Design review of a nanobody against a bacterial PqqD family protein

The target was a bacterial PqqD family protein, possibly a single domain of it: MKWAARYASAMSDALSLTSHLRVPEGVLSHNLQGEEVILNLNTGVYFGLDPIGTRIWHLIHEHQSLRKVLDRLLEEYAVAEVPCAQDLLDLVARMRKKGLVDIGDGTAP

The starting binder was a nanobody, numbered sequentially along its chain: QWQLVESGGGLVQAGGSLRLSCTASGFPGPIDLMGWYRQTAGNEREWVAFIFDDGVTYYADSVKGRFTISRDNAKNTVYLQMNSLKPEDTAVYYCAALAAGERELSWGQGTPVTVSS

Co-folded model of the target and the binder:
């Protein structure tokens, strides 16, 4: 019986600042005329990023940890922590809905 | 009205080569990305190779080392050189392109490739 594995998976999928992200295979990004574009070649989905979104995308690759990404944003921008965290989580939720990121287990290098 | 026109498909024996080409015409501006998908019967399309306007390329693992993508930006043409073909490469090959400012790929009508054993 695999009911316990199903429940554990559902509980672990919630997005929070403790989440670690990974980028699925076939998800690429490229700078197109000064704007970063993320594309999922498996689905054909495109997701354009403004300059702040582009920075967040790069920080996700560098740190994978949303807590660390937030800390770096607070260092780099004059913003309040609570609104910044909400904007970050909202952006990542949209990326996840588009298949551009997944929740990882925190073992990324 | 813009369009993508593929050519170069056909029948070839395993181990052989084919070169596909695709020309984009009538696009409203520069083409940022050109490439190829393929589709076998009963399956969804899968990406094969892509090339950006600056020459950066990407290949699916199943074709690395056998297929080469290139483009001629002056002609808005992308090429797929397919070497060491296998029966598993049999599919309809579709050209795809992303014009500057667009958020969706444009597709060609497809060109069939059959690799016999």

The site lay mainly on target strands, covering Leu28 to Leu32, Val37, Leu39, Asn40 and Gly44 to Tyr46, with Leu41 in a loop and Lys98 in a helix. All structures and binding effects described here were computed, not observed. Each round applied swaps to the best design so far, called the template.

Round 1 swapped binder Phe52 to Trp and Arg103 to Glu. Phe52, in CDR2, had rested against target His30, Leu32 and Leu39, while Arg103, in CDR3, had grazed Tyr46. Predicted binding was enhanced, and this became the template. Trp52 kept only His30, Glu103 settled against target Tyr46, and framework Tyr37 gained packing with target Leu41. Neither swap could be credited alone.

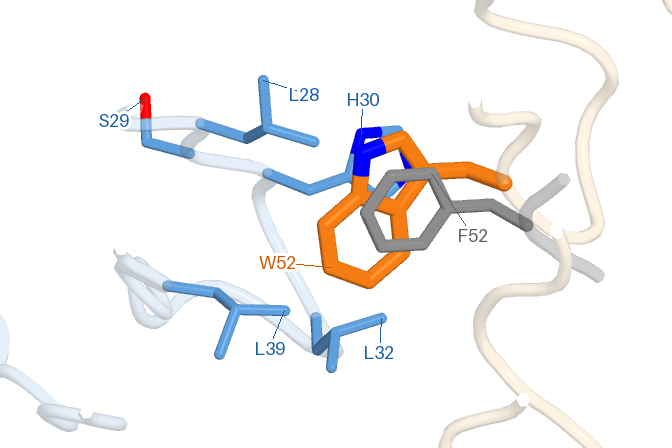
Phe52 to Trp, with the old side chain gray, the new one orange and target residues, including His30, Leu32 and Leu39, blue. Throughout, dashed lines are the polar contacts of just the one model drawn; the text goes by what most predictions agree on, which may be fewer bonds.

Round 2 swapped binder Tyr58 to Phe in CDR2 and Leu98 to Lys in CDR3. Tyr58 had touched target Leu28 and hydrogen-bonded to the Ser29 backbone, and Leu98 had met target Tyr46. Carrying both, the binder was greatly impaired in predicted binding. Both packing contacts survived, but phenylalanine lacked the hydroxyl for the hydrogen bond. That loss, or a charge at a nonpolar contact, may have been responsible.

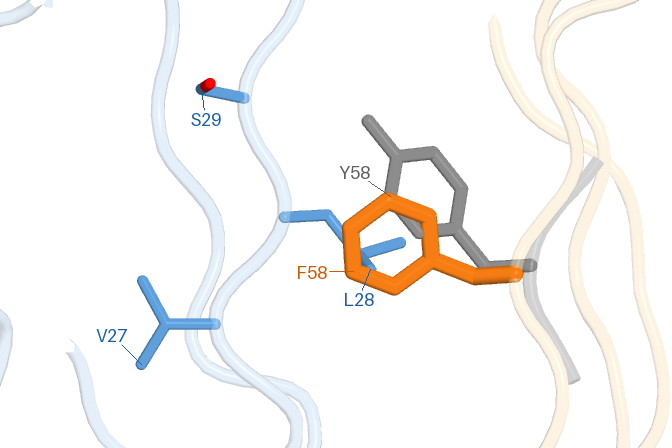
Tyr58 to Phe beside target Leu28 and Ser29.

Round 3 swapped binder Asp54 to Phe, replacing a CDR2 residue hydrogen-bonded to target His30. Modelled binding was far worse than the template's. No reliable pose emerged, suggesting that the position needed a small polar partner for the histidine.

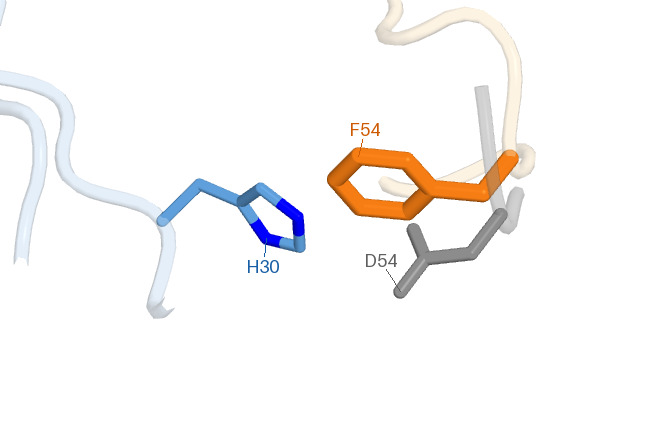
Asp54 to Phe beside target His30.

Round 4 swapped binder Asp32 to Leu in CDR1 and Phe50 to Leu in CDR2. The old residues had touched target Leu32 and Leu41, respectively. The variant was predicted to rank below the template. Both leucines kept those contacts, but the pose moved and framework Tyr37 lost its packing with target Leu41. A smaller side chain at 50 may have supported that region less well.

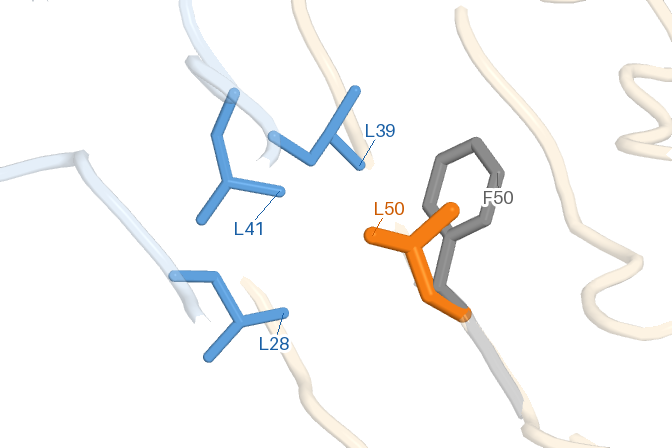
Phe50 to Leu near target Leu39 and Leu41, with the old binder laid onto the new pose.

Round 5 swapped binder Leu98 to Val, at a contact with target Tyr46. This variant was predicted to bind better and became the template. Valine kept the contact in a shifted pose, where binder Asp32 packed against and hydrogen-bonded to Tyr46, and Trp52 reached target Val37. Binder Tyr58 lost its hydrogen bond, but binder Asp61 escaped the like charge of target Glu25. The shorter side chain probably let its neighbors close around Tyr46.

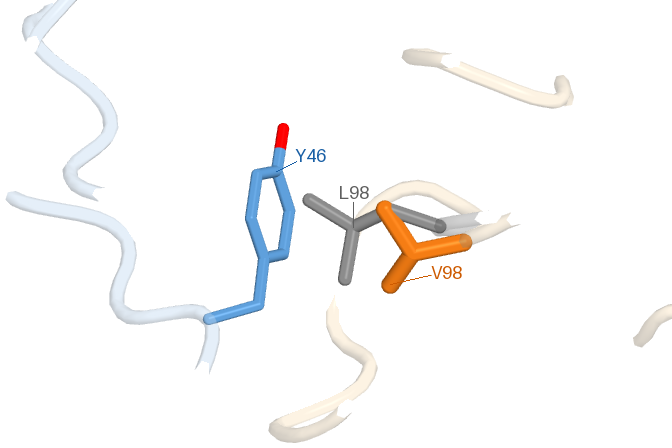
Leu98 to Val beside target Tyr46, with the old binder laid onto the new pose.

Round 6 swapped binder Ala99 to Pro and Glu103 to Arg, both in CDR3. Ala99 had brushed target Tyr46, while Glu103 had made a backbone hydrogen bond with it and a salt bridge with target Lys98. Computed binding got worse. The pose moved, Pro99 made no lasting contact, Arg103 merely leaned on Tyr46, and binder Asp32 and Trp52 lost that residue. Charge reversal was a likely cause, though proline may also have constrained the loop.

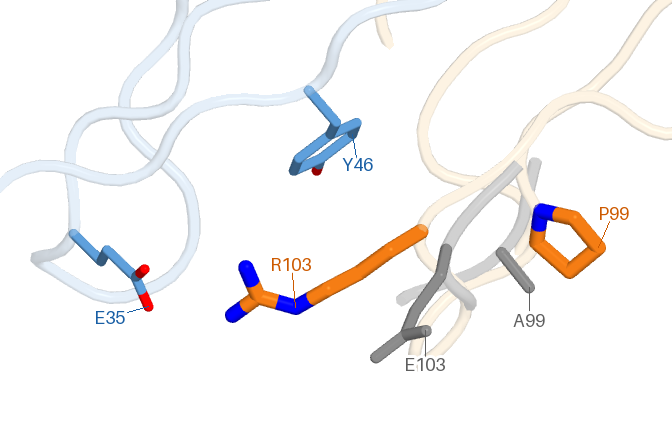
Glu103 to Arg and Ala99 to Pro near target Glu35 and Tyr46, with the old binder laid onto the new pose.

Round 7 swapped binder Glu104 to Thr and Leu105 to Ser in CDR3. Glu104 had skimmed target Gly44 to Tyr46. Leu105 had packed against target Leu39 and Gly44, bonding backbone to backbone with the glycine. Predicted binding was sharply diminished, with no dependable pose. Losing leucine's nonpolar surface was a plausible cause.

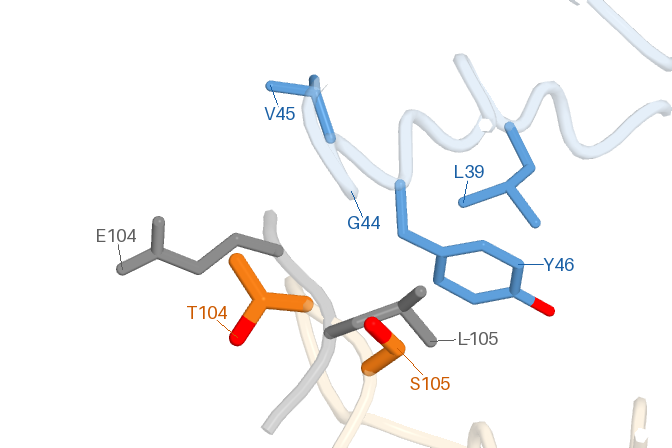
Leu105 to Ser and Glu104 to Thr near target Leu39 and Gly44 to Tyr46.

Round 8 swapped binder Asp54 to Tyr and Val98 to Glu, the partners of target His30 and Tyr46, respectively. With these, the binder was severely impaired in modelled binding. Tyr54 touched His30 without a hydrogen bond. Glu98 gained one to Tyr46, but the pose shifted and binder Asp32 lost its contacts. Bulk at 54 and the cost of burying a charge at 98 could both have contributed.

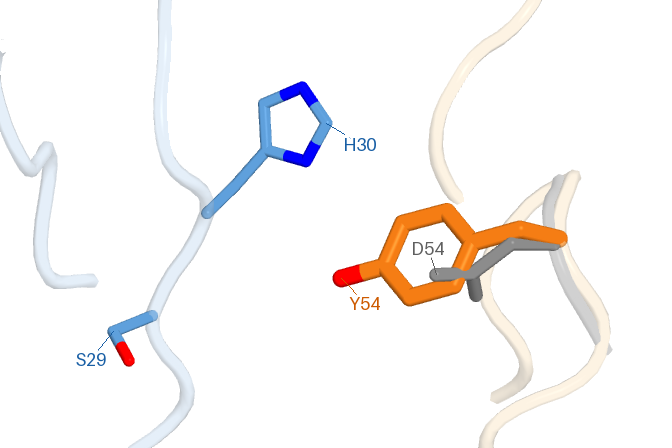
Asp54 to Tyr near target Ser29 and His30, with the old binder laid onto the new pose.

Round 9 swapped binder Phe50 to Tyr and Trp52 to Leu. Phe50 had met target Leu41, and Trp52 had spanned target His30, Leu32, Val37 and Tyr46. Expected binding was far worse than the template's. Tyr50 added target Leu39, but Leu52 reached only His30, so losing the broad ring probably outweighed the gains.

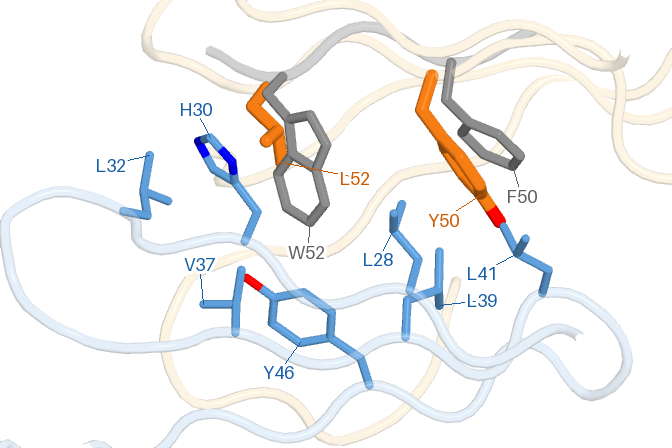
Trp52 to Leu and Phe50 to Tyr near target His30, Leu32, Val37, Leu41 and Tyr46.

Round 10 swapped binder Pro30 to Arg and Asp32 to Tyr in CDR1. Pro30 had made no consistent contact, whereas Asp32 had touched target Leu32 and Tyr46, hydrogen-bonding to the latter. The prediction placed this binder far below the template. Arg30 grazed target Leu32 and Gln33, Tyr32 kept only Leu32, and binder Trp52 lost Tyr46. A looser hold on target Tyr46 was a likely reason.

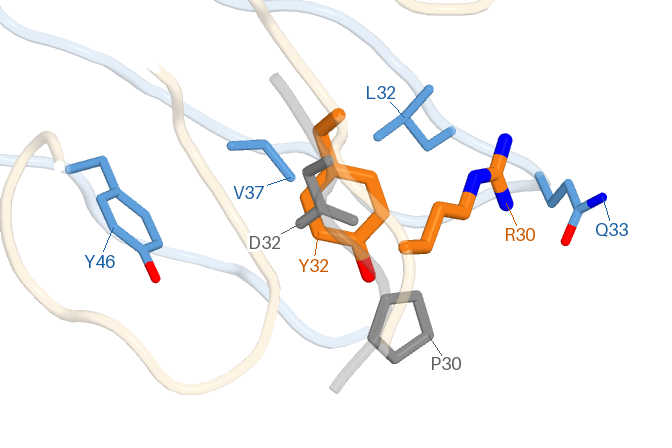
Asp32 to Tyr and Pro30 to Arg near target Leu32, Gln33 and Tyr46.

Round 11 swapped binder Trp52 to Ser and Glu103 to Tyr. Trp52 had covered the target patch around His30 and Val37, and Glu103 had held target Tyr46 and Lys98. The variant was predicted to bind much worse and could not be placed confidently. Removing both a broad ring and a salt bridge probably left too little to anchor it.

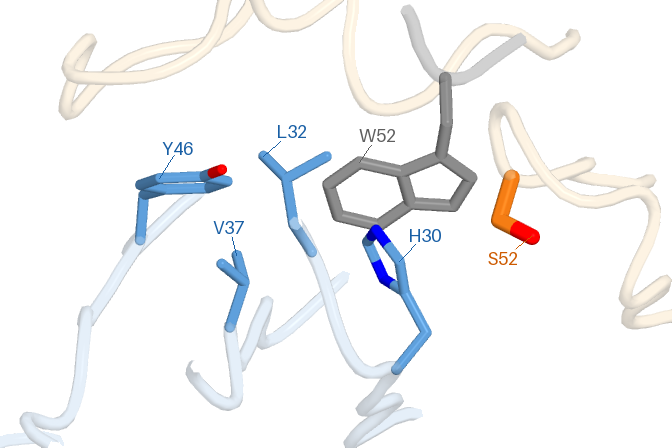
Trp52 to Ser near target His30, Leu32, Val37 and Tyr46.

Round 12 swapped binder Glu103 to Leu, changing only the partner of target Tyr46 and Lys98. Computed binding fell steeply. Leucine touched Tyr46 but made neither the backbone bond nor the salt bridge, and binder Asp32 and Trp52 lost Tyr46. The acid appeared to position the loop in a way that packing could not.

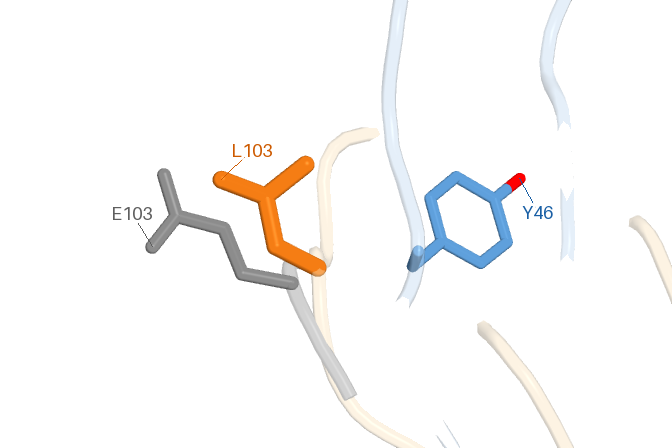
Glu103 to Leu beside target Tyr46, with the old binder laid onto the new pose.

Round 13 swapped binder Val56 to Leu and Ala99 to Val. Val56, in CDR2, had rested on target His30, and Ala99 had lightly touched Tyr46. Predicted binding was diminished. The contacts were unchanged and did not explain why.

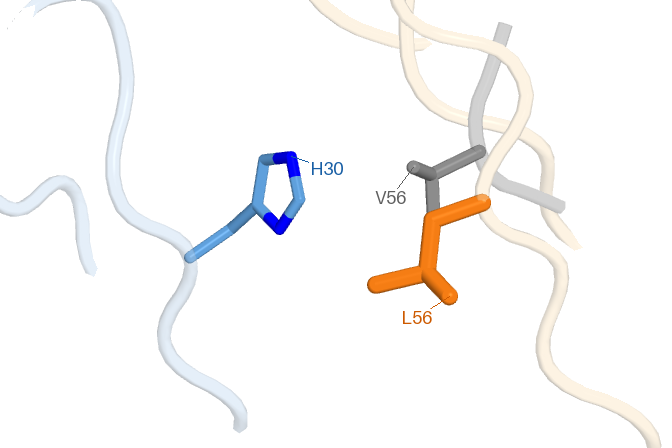
Val56 to Leu beside target His30.

Round 14 swapped binder Val56 to Gly and Tyr58 to Arg, at contacts with target His30 and Leu28, respectively. Carrying these, the binder improved in predicted binding and became the template. Gly56 scarcely reached His30, while Arg58 kept Leu28 and hydrogen-bonded to the target Ser29 backbone. Binder Leu33, Phe50 and Asp54 gained target Tyr46, Leu39 and Leu32, respectively, although Trp52 lost Tyr46. Less bulk and a flexible hydrogen-bond donor may together have seated CDR2 better.

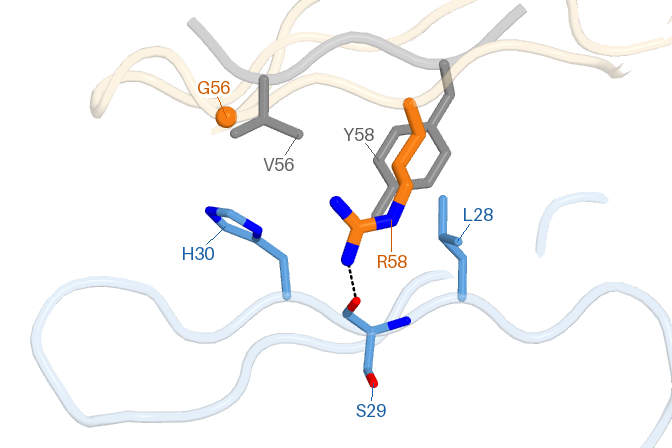
Tyr58 to Arg and Val56 to Gly near target Leu28, Ser29 and His30.

Round 15 swapped binder Asp32 to Leu and Glu104 to Arg. Asp32 had packed against and hydrogen-bonded to target Tyr46, and Glu104 had brushed Gly44 and Tyr46. Modelled binding was far worse than the template's, without a trustworthy pose. Leucine's side chain could not supply that bond, though the charge reversal may also have mattered.

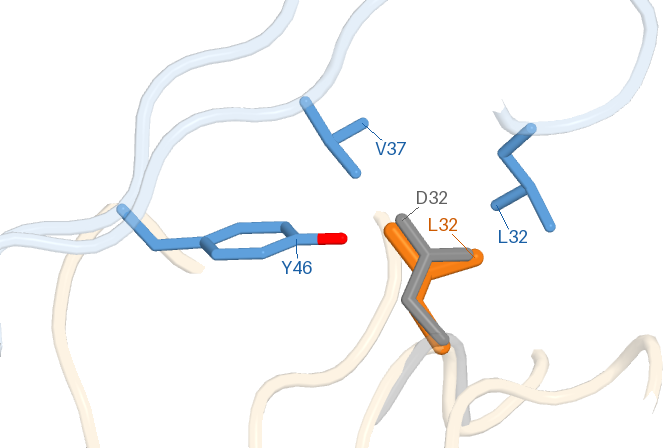
Asp32 to Leu near target Leu32, Val37 and Tyr46, with the variant laid onto the earlier pose.

Round 16 swapped binder Gly56 to Glu and Leu105 to Ala. Gly56 had grazed target His30, and Leu105 had lain against target Leu39 and Gly44. The binder was expected to rank far below the template. Glu56 packed against His30, while Ala105 kept the backbone bond to Gly44 but lost the packing. As in round 7, a shortened side chain at 105 was suspect, but it was not tested alone.

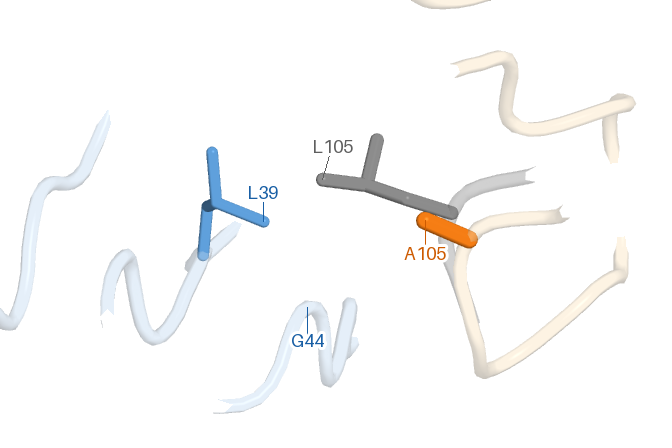
Leu105 to Ala beside target Leu39 and Gly44.

The best design came from round 14 and carried Phe52 to Trp, Val56 to Gly, Tyr58 to Arg, Leu98 to Val and Arg103 to Glu. It was predicted to bind far better than the start, with moderate confidence in its interface.

Its sequence was: QWQLVESGGGLVQAGGSLRLSCTASGFPGPIDLMGWYRQTAGNEREWVAFIWDDGGTRYADSVKGRFTISRDNAKNTVYLQMNSLKPEDTAVYYCAAVAAGEEELSWGQGTPVTVSS

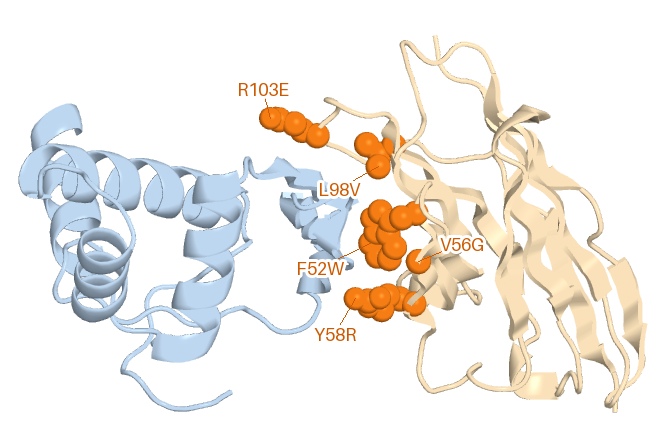
The final complex, with the target pale blue, the binder pale orange and side chains that differ from the start as orange spheres.

The predictions favored a binder that surrounded target Tyr46, using a hydrogen-bonding Asp32, a nonpolar Leu33 and a compact Val98. They favored CDR3 backbone bonds to target Gly44 and Tyr46, with an acid at binder 103 facing target Lys98 and a leucine at 105 covering target Leu39. Binder Tyr37, Trp47 and Phe50 held target Leu41. Along target Leu28 to Leu32, the preferred set was a broad aromatic at 52, a small polar Asp54, and Gly56 paired with Arg58.

Single swaps gave the firmest guidance, favoring valine over leucine at binder 98 and arguing against phenylalanine at 54 or leucine at 103. Paired swaps suggested also avoiding charge at 98, bulky replacements for Asp32, larger residues at 56 or 99, and smaller ones at 50, 52 or 105.